Interviewer: How does a binder cover a greasy patch when charged side chains and exposed backbone lie all around it? That is the problem at this site on a Fusobacterium protein of the glycerol dehydratase reactivase beta/small subunit family.

The target sequence is: MDEFIGIHIHINKKIASNSVIKSIFWGIEEEGIPYKTYEIEEGNSDSLGYEASKISRLGVGIGVDDNYITLYYEKLNLGEALFKYKTLSKENILRSLGKNAARLIKGEPFTIPKD

The starting minibinder, with 82 residues, is: MSKKKKDDSEEKRREKREDAMATYQSISYIMKLIFAELQSLEDADEDEARKSRRALKQDVRQLKKTFDEFLELLEELLEEAQ

Predicted complex (target, then binder):
């Protein structure tokens, strides 16, 4: 039984680069919310983020694959990610997804990346 | 120096417009969350309804803050256009 309380990050095990993951972590850490990563054998960013949000006790999940990163809230439908960006986006965009996952939990205004 | 002064003013106006557009986008995301909570209330049991009402209260508070910020940015842009 998973006793963790925080943001769940589901990462496709086949992801080619870990620099994306670090950018997301920095965004969350700036906001002071705990997070935990899980490497998953199969799934695209939408299915990964959706499932993460359903398992998270706080209802906030992030999905990562080679193409996209997604942020889901537990009550959003599959395919209706709150935020979705290309994995090969600039660092500030990737960081903003992590930051906004935390802000979703805290109820604070979202930071929309410029550019 | 005149060119640098002019560039700084235009940079600040551009940044304010970008901030207004970003705040507008943030409002749209909050509205999506509110809609999800309202839909959840349709068939919620008592525990689910209480959780949704709490989340909705948080969303409404967030929306008020963000909308006030948006309006302030717009008013400042209008004043600078005079």
């Amino acid at each position: 039984m998973d006793e963790f309380i925080g943001i769940h990050i589901h990462i496709n095990k086949k992801i080619a680069s870990n620099s994306v993951i670090k950018s997301i972590f920095w965004g969350i850490e700036e906001e002071g919310i705990p997070y935990k990563t899980y490497e998953i054998e199969e799934g695209n960013s939408d299915s990964l983020g959706y499932e993460a949000s359903k398992i998270s006790r706080l209802g906030v999940g992030i999905g990562v694959d080679d193409n996209y990163i997604t942020l889901y809230y537990e009550k959003l439908n599959l395919g209706e990610a709150l935020f979705k960006y290309k994995t090969l986006s600039k660092e500030n965009i990737l960081r903003s997804l992590g930051k906004n996952a935390a802000r979703l939990i805290k109820g604070e205004p979202f930071t929309i990346p410029k550019d | 120096m005149s060119k640098k002064k002019k560039d700084d003013s235009e940079e600040k106006r551009r940044e304010k417009r970008e901030d207004a557009m970003a705040t507008y986008q943030s409002i749209s995301y909050i509205m999506k969350l509110i809609f999800a909570e309202l839909q959840s209330l349709e068939d919620a049991d008592e525990d689910e309804a209480r959780k949704s009402r709490r989340a909705l209260k948080q969303d409404v508070r967030q929306l008020k803050k963000t909308f006030d910020e948006f309006l302030e940015l717009l008013e400042e842009l209008l004043e600078e256009a005079q």

Designer: It meets the site with two helices. All the structures here, and every verdict on whether a substitution strengthens, weakens or maintains binding, are computed rather than measured.

Interviewer: What happens with binder isoleucine 30 to glutamate?

Designer: Ile30, on the first helix, rests against target Phe110. The substitution is predicted to be tolerated, so the starting design remains the incumbent, our best so far. Glu30 still meets that ring, and new contacts appear elsewhere, including a salt bridge from binder Glu18 to target Lys114. Position 30 apparently need not be hydrophobic.

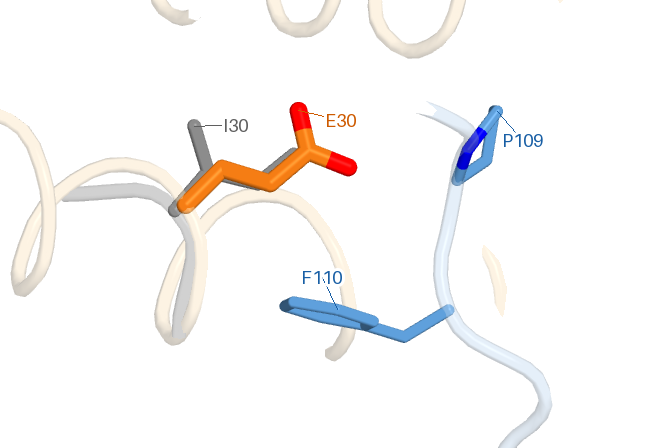
Binder isoleucine 30 to glutamate, with the old side chain gray, the new one orange, and target Pro109 and Phe110 blue. Only one of the repeated predictions is pictured each time, with dashes for its possible hydrogen bonds; the text goes by what most predictions agree on, which may be fewer bonds.

Interviewer: And aspartate 19 to phenylalanine with serine 26 to tyrosine?

Designer: On the first helix, Asp19 forms a salt bridge with target Lys114, and Ser26 lies against target Ile112. This mutant ranks far lower and cannot be placed reliably on the target. Losing the charge pair or crowding the interface with large rings could each be responsible.

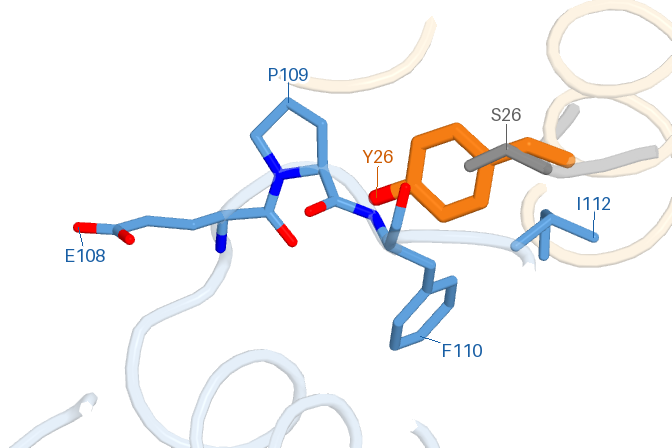
Binder serine 26 to tyrosine, overlaid on the earlier pose, with target Glu108, Pro109, Phe110 and Ile112.

Interviewer: What about leucine 33 to alanine?

Designer: Leu33, also on the first helix, nestles among target Tyr73, Leu82, Leu104 and Phe110. Shortening it is predicted to be severely damaging. No trustworthy binding arrangement emerges, probably because a methyl group cannot fill the hydrophobic space that leucine occupies.

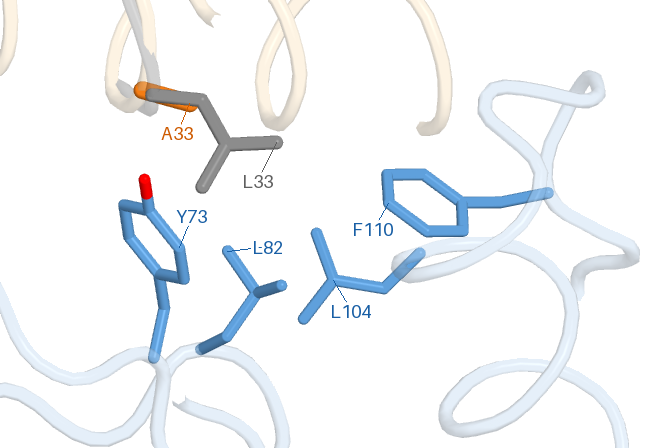
Binder leucine 33 to alanine, overlaid on the earlier pose, with target Tyr73, Leu82, Leu104 and Phe110.

Interviewer: How about serine 40 to alanine with serine 52 to threonine?

Designer: These serines, one on each helix, both hydrogen-bond to target Lys75. The mutant ranks lower. Ala40 still touches the lysine and Thr52 grazes it, but both hydrogen bonds disappear, and binder Glu48 replaces binder Glu37 as its salt-bridge partner. The lysine seems to prefer its original polar surroundings, though I cannot divide the blame between the substitutions.

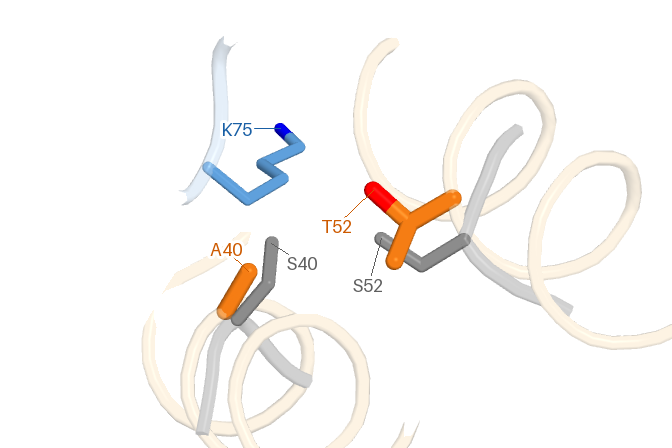
Binder serine 40 to alanine and serine 52 to threonine, with target Lys75.

Interviewer: Suppose glutamate 18 to valine accompanies leucine 33 to alanine?

Designer: Glu18, on the first helix, has no lasting target contact, while Leu33 sits in that hydrophobic cluster. The pair ranks far below the incumbent, again with no dependable placement. Alanine at 33 does this alone, and valine offers no rescue.

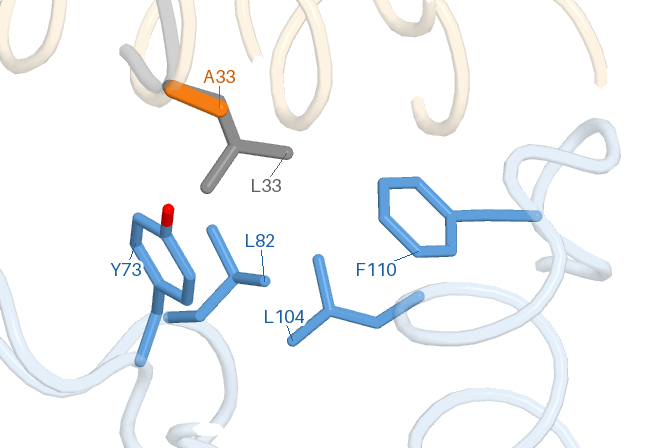
Binder leucine 33 to alanine in the double mutant, overlaid on the earlier pose, with target Tyr73, Leu82, Leu104 and Phe110.

Interviewer: What does glutamine 58 to leucine do?

Designer: Gln58, on the second helix, hydrogen-bonds to the backbone of target Leu104 and lies against target Gly107. The substitution is predicted to be advantageous, and this mutant becomes the incumbent. Leu58 only brushes target Ile105, Lys106 and Gly107, while binder Lys65 gains a salt bridge to target Glu108. The helix may settle more favorably, but leucine's own light contacts do not explain the gain.

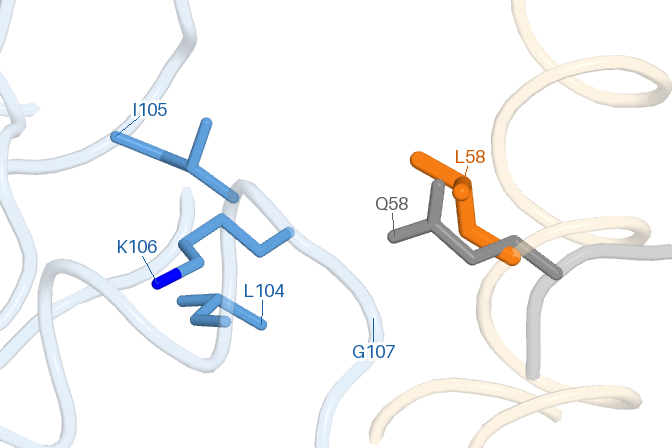
Binder glutamine 58 to leucine, with target Leu104, Ile105, Lys106 and Gly107.

Interviewer: And alanine 36 to isoleucine with glutamine 62 to arginine?

Designer: Ala36, on the first helix, touches target Lys75. Gln62, on the second, contacts target Gly107, Glu108 and Phe110, hydrogen-bonding to the Glu108 backbone. The mutant ranks higher, and both substitutions carry forward.

Ile36 reaches target Leu76 as well as Lys75. Arg62 hydrogen-bonds to the backbone of target Arg103, Leu104 and Glu108 and lies along the loop through Phe110, although binder Leu33 loses touch with target Leu104. Arginine's long reach and multiple donors plausibly suit these backbone carbonyls, but isoleucine's added packing may also contribute.

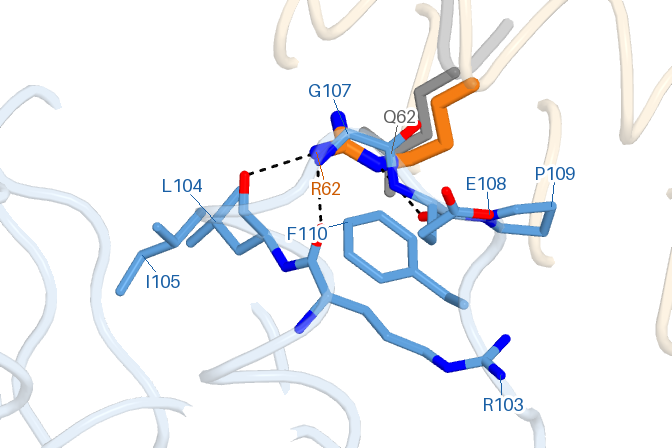
Binder glutamine 62 to arginine, with target Arg103 through Ile105 and Gly107 through Phe110.

Interviewer: What about aspartate 19 to glutamine with arginine 62 to histidine?

Designer: Asp19 pairs with target Lys114, and Arg62 makes those backbone hydrogen bonds. Replacing both is predicted to be severely damaging, leaving the binder's placement uncertain. Glutamine lacks the negative charge, and histidine is shorter than arginine and mostly neutral, so the mutant may lose its hold in two places.

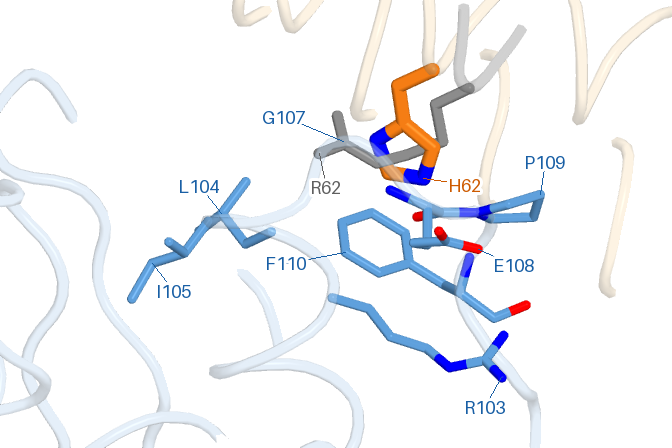
Binder arginine 62 to histidine, overlaid on the earlier pose, with target Arg103 through Ile105 and Gly107 through Phe110.

Interviewer: How does glutamate 69 to threonine fare?

Designer: Glu69, on the second helix, has no regular partner on the target. The mutant ranks about level with the incumbent, which stays. Threonine finds no partner either, which probably explains the indifference.

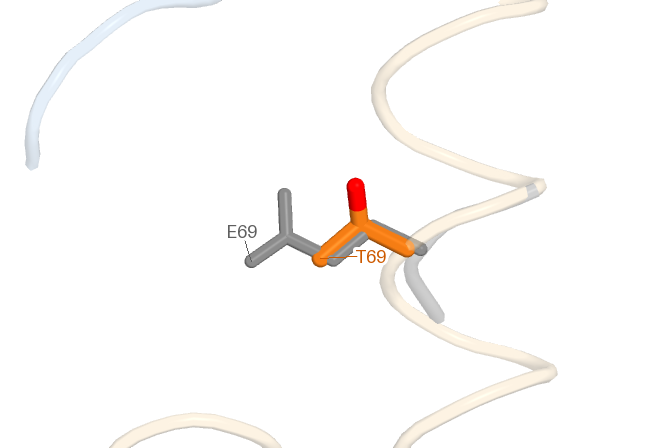
Binder glutamate 69 to threonine, with no target residue close enough to draw.

Interviewer: And leucine 58 to aspartate with lysine 65 to isoleucine?

Designer: On the binder's second helix, Leu58 now rests on target Gly107, while Lys65 pairs with target Glu108 and touches Pro109. The combination is predicted to be damaging. Asp58 and Ile65 keep the glycine and proline contacts, but the salt bridge is gone. That loss could account for the result, as could a negative charge placed near backbone carbonyls.

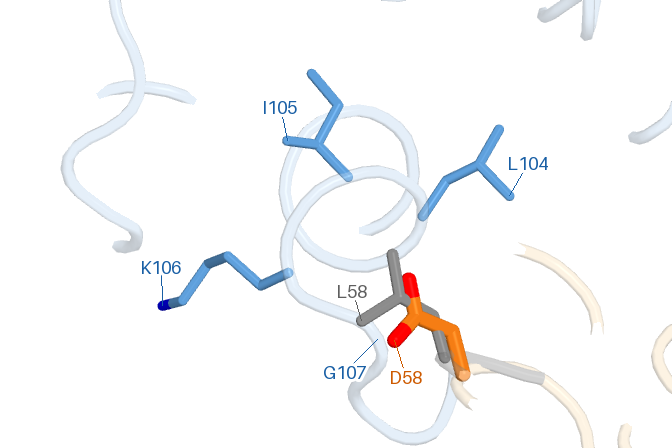
Binder leucine 58 to aspartate, with target Leu104, Ile105, Lys106 and Gly107.

Interviewer: What comes of lysine 32 to glutamine with arginine 61 to tryptophan?

Designer: Lys32, on the first helix, skims target Leu76 and Glu80. Arg61, on the second, hydrogen-bonds to the backbone of target Lys106. This mutant ranks lower. Gln32 holds no contact, and Trp61 merely grazes target Gly107. The missing hydrogen bond is a plausible cause, although the change at 32 may matter too.

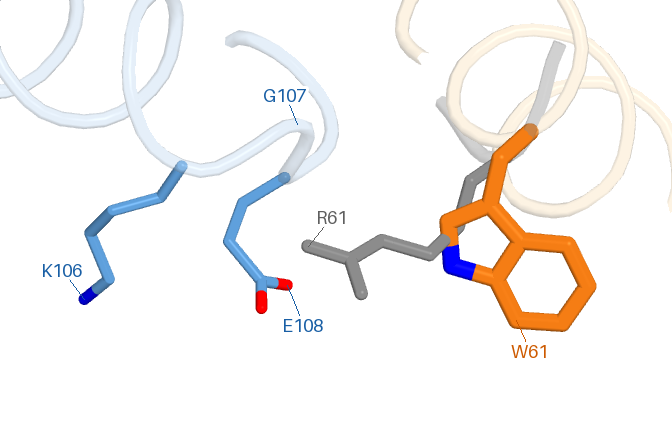
Binder arginine 61 to tryptophan, with target Lys106, Gly107 and Glu108.

Interviewer: What about glutamine 25 to alanine?

Designer: Gln25, on the first helix, makes glancing contact with target Ile112. Alanine is predicted to be tolerated, without displacing the incumbent. The contact vanishes, which suggests it contributes little.

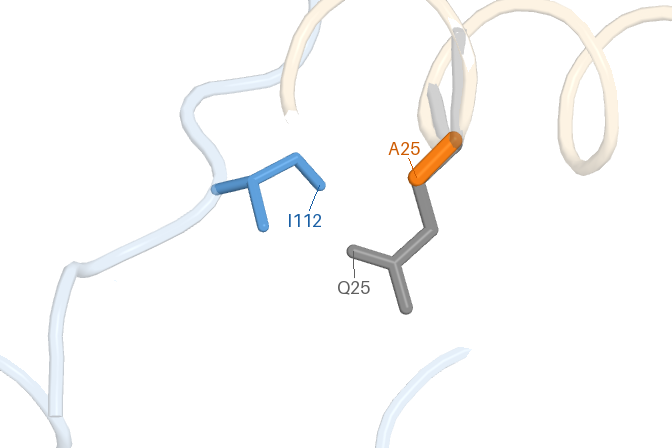
Binder glutamine 25 to alanine, with target Ile112.

Interviewer: And isoleucine 30 to threonine with lysine 51 to arginine?

Designer: Ile30 leans on target Phe110, and Lys51, on the second helix, forms a salt bridge with target Glu74. The pair ranks higher, giving a new incumbent with both substitutions. Thr30 only just reaches the ring, while Arg51 keeps the salt bridge and adds a hydrogen bond to the backbone of target Arg57. A guanidinium group serving two partners may explain the gain, but neither substitution is assessed alone.

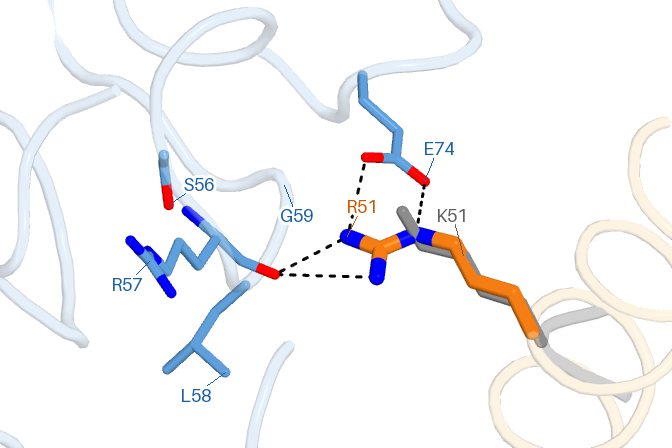
Binder lysine 51 to arginine, with target Ser56 through Gly59 and Glu74.

Interviewer: How about glutamate 46 to glycine with arginine 61 to lysine?

Designer: Both sit on the second helix, where Glu46 has no consistent target contact and Arg61 bonds to the backbone of target Lys106. The ranking is essentially unchanged, so the incumbent stands. Gly46 remains unengaged. Lys61 preserves the hydrogen bond, touches target Gly107 and pairs with Glu108. Either flexible, positive donor seems to serve, and extra contacts need not mean a higher rank.

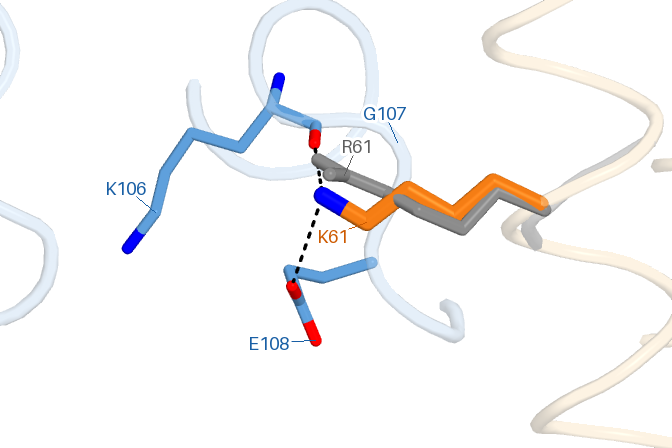
Binder arginine 61 to lysine, with target Lys106, Gly107 and Glu108.

Interviewer: What happens with lysine 3 to leucine and aspartate 7 to threonine?

Designer: These lie near the start of the first helix, without steady target contacts. The substitutions are predicted to be tolerated but are not kept. Neither new residue engages the target, so this stretch probably matters little to recognition.

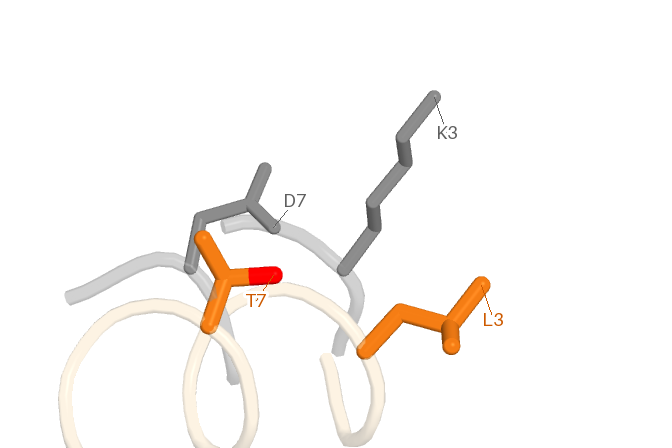
Binder lysine 3 to leucine and aspartate 7 to threonine, with no target residue near enough to draw.

Interviewer: And aspartate 68 to alanine with leucine 77 to isoleucine?

Designer: Neither of these second-helix residues maintains contact with the target. The mutant ranks alongside the incumbent and does not replace it. The new side chains also lack target partners, presumably leaving the interface undisturbed.

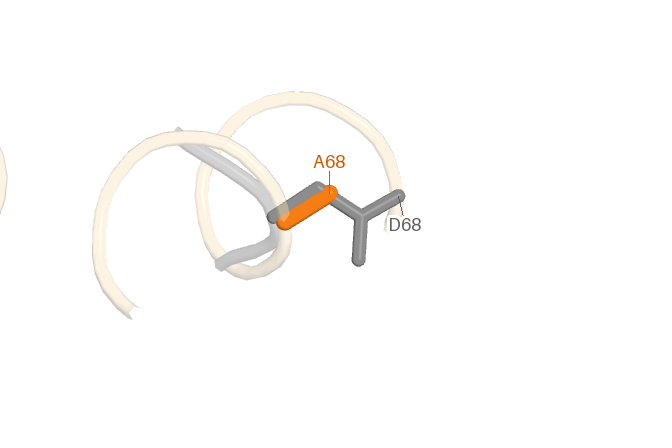
Binder aspartate 68 to alanine, with no target residue close enough to show.

Interviewer: What about lysine 3 to leucine with glutamine 25 to glutamate?

Designer: Lys3 has no target partner, and Gln25 brushes target Ile112. This pair is predicted to be tolerated, and the incumbent holds. Leu3 stays out of contact, while Glu25 rests more fully on Ile112. With glutamine, alanine and glutamate faring alike, position 25 looks permissive.

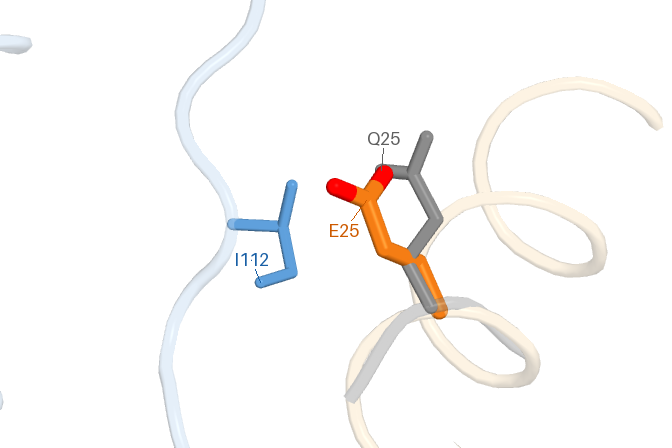
Binder glutamine 25 to glutamate, with target Ile112.

Interviewer: Which design comes out best overall?

Designer: The one combining isoleucine 30 to threonine, alanine 36 to isoleucine, lysine 51 to arginine, glutamine 58 to leucine and glutamine 62 to arginine. It ranks far higher than the start, and its interface is predicted with confidence.

Its sequence is: MSKKKKDDSEEKRREKREDAMATYQSISYTMKLIFIELQSLEDADEDEARRSRRALKLDVRRLKKTFDEFLELLEELLEEAQ

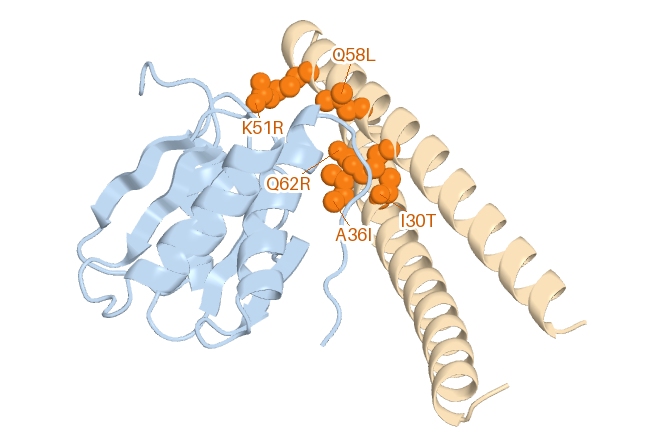
The whole final complex, with the target pale blue, the binder pale orange, and side chains that differ from the start as orange spheres.

Interviewer: So what does this target want from a binder?

Designer: The predictions favor a hydrophobic center on the first helix. Binder Leu33, against target Tyr73, Leu82 and Phe110, has the clearest support. Beside it, the aromatic binder Tyr29 covers target Leu82, Phe83, Phe110 and Ile112, though no mutant probes it. Around that center, they favor isoleucine at binder position 36, with Glu37, Ser40 and Ser52 supplying polar partners for target Lys75, and an acid at 19 facing target Lys114.

On the second helix, they favor long, positive side chains that reach backbone carbonyls or acids: Arg51 toward target Arg57 and Glu74, arginine or lysine at 61 toward target Lys106, Arg62 toward target Arg103, Leu104 and Glu108, and Lys65 toward target Glu108. Leucine is preferred to glutamine at binder position 58, while 25 and 30 accept variety.

The predictions argue against shrinking binder Leu33 to alanine. Less certainly, because the substitutions come in pairs, they also disfavor large rings at 19, 26 and 61, histidine at 62, aspartate at 58, and giving up the serine hydrogen bonds or the salt bridges at 19 and 65.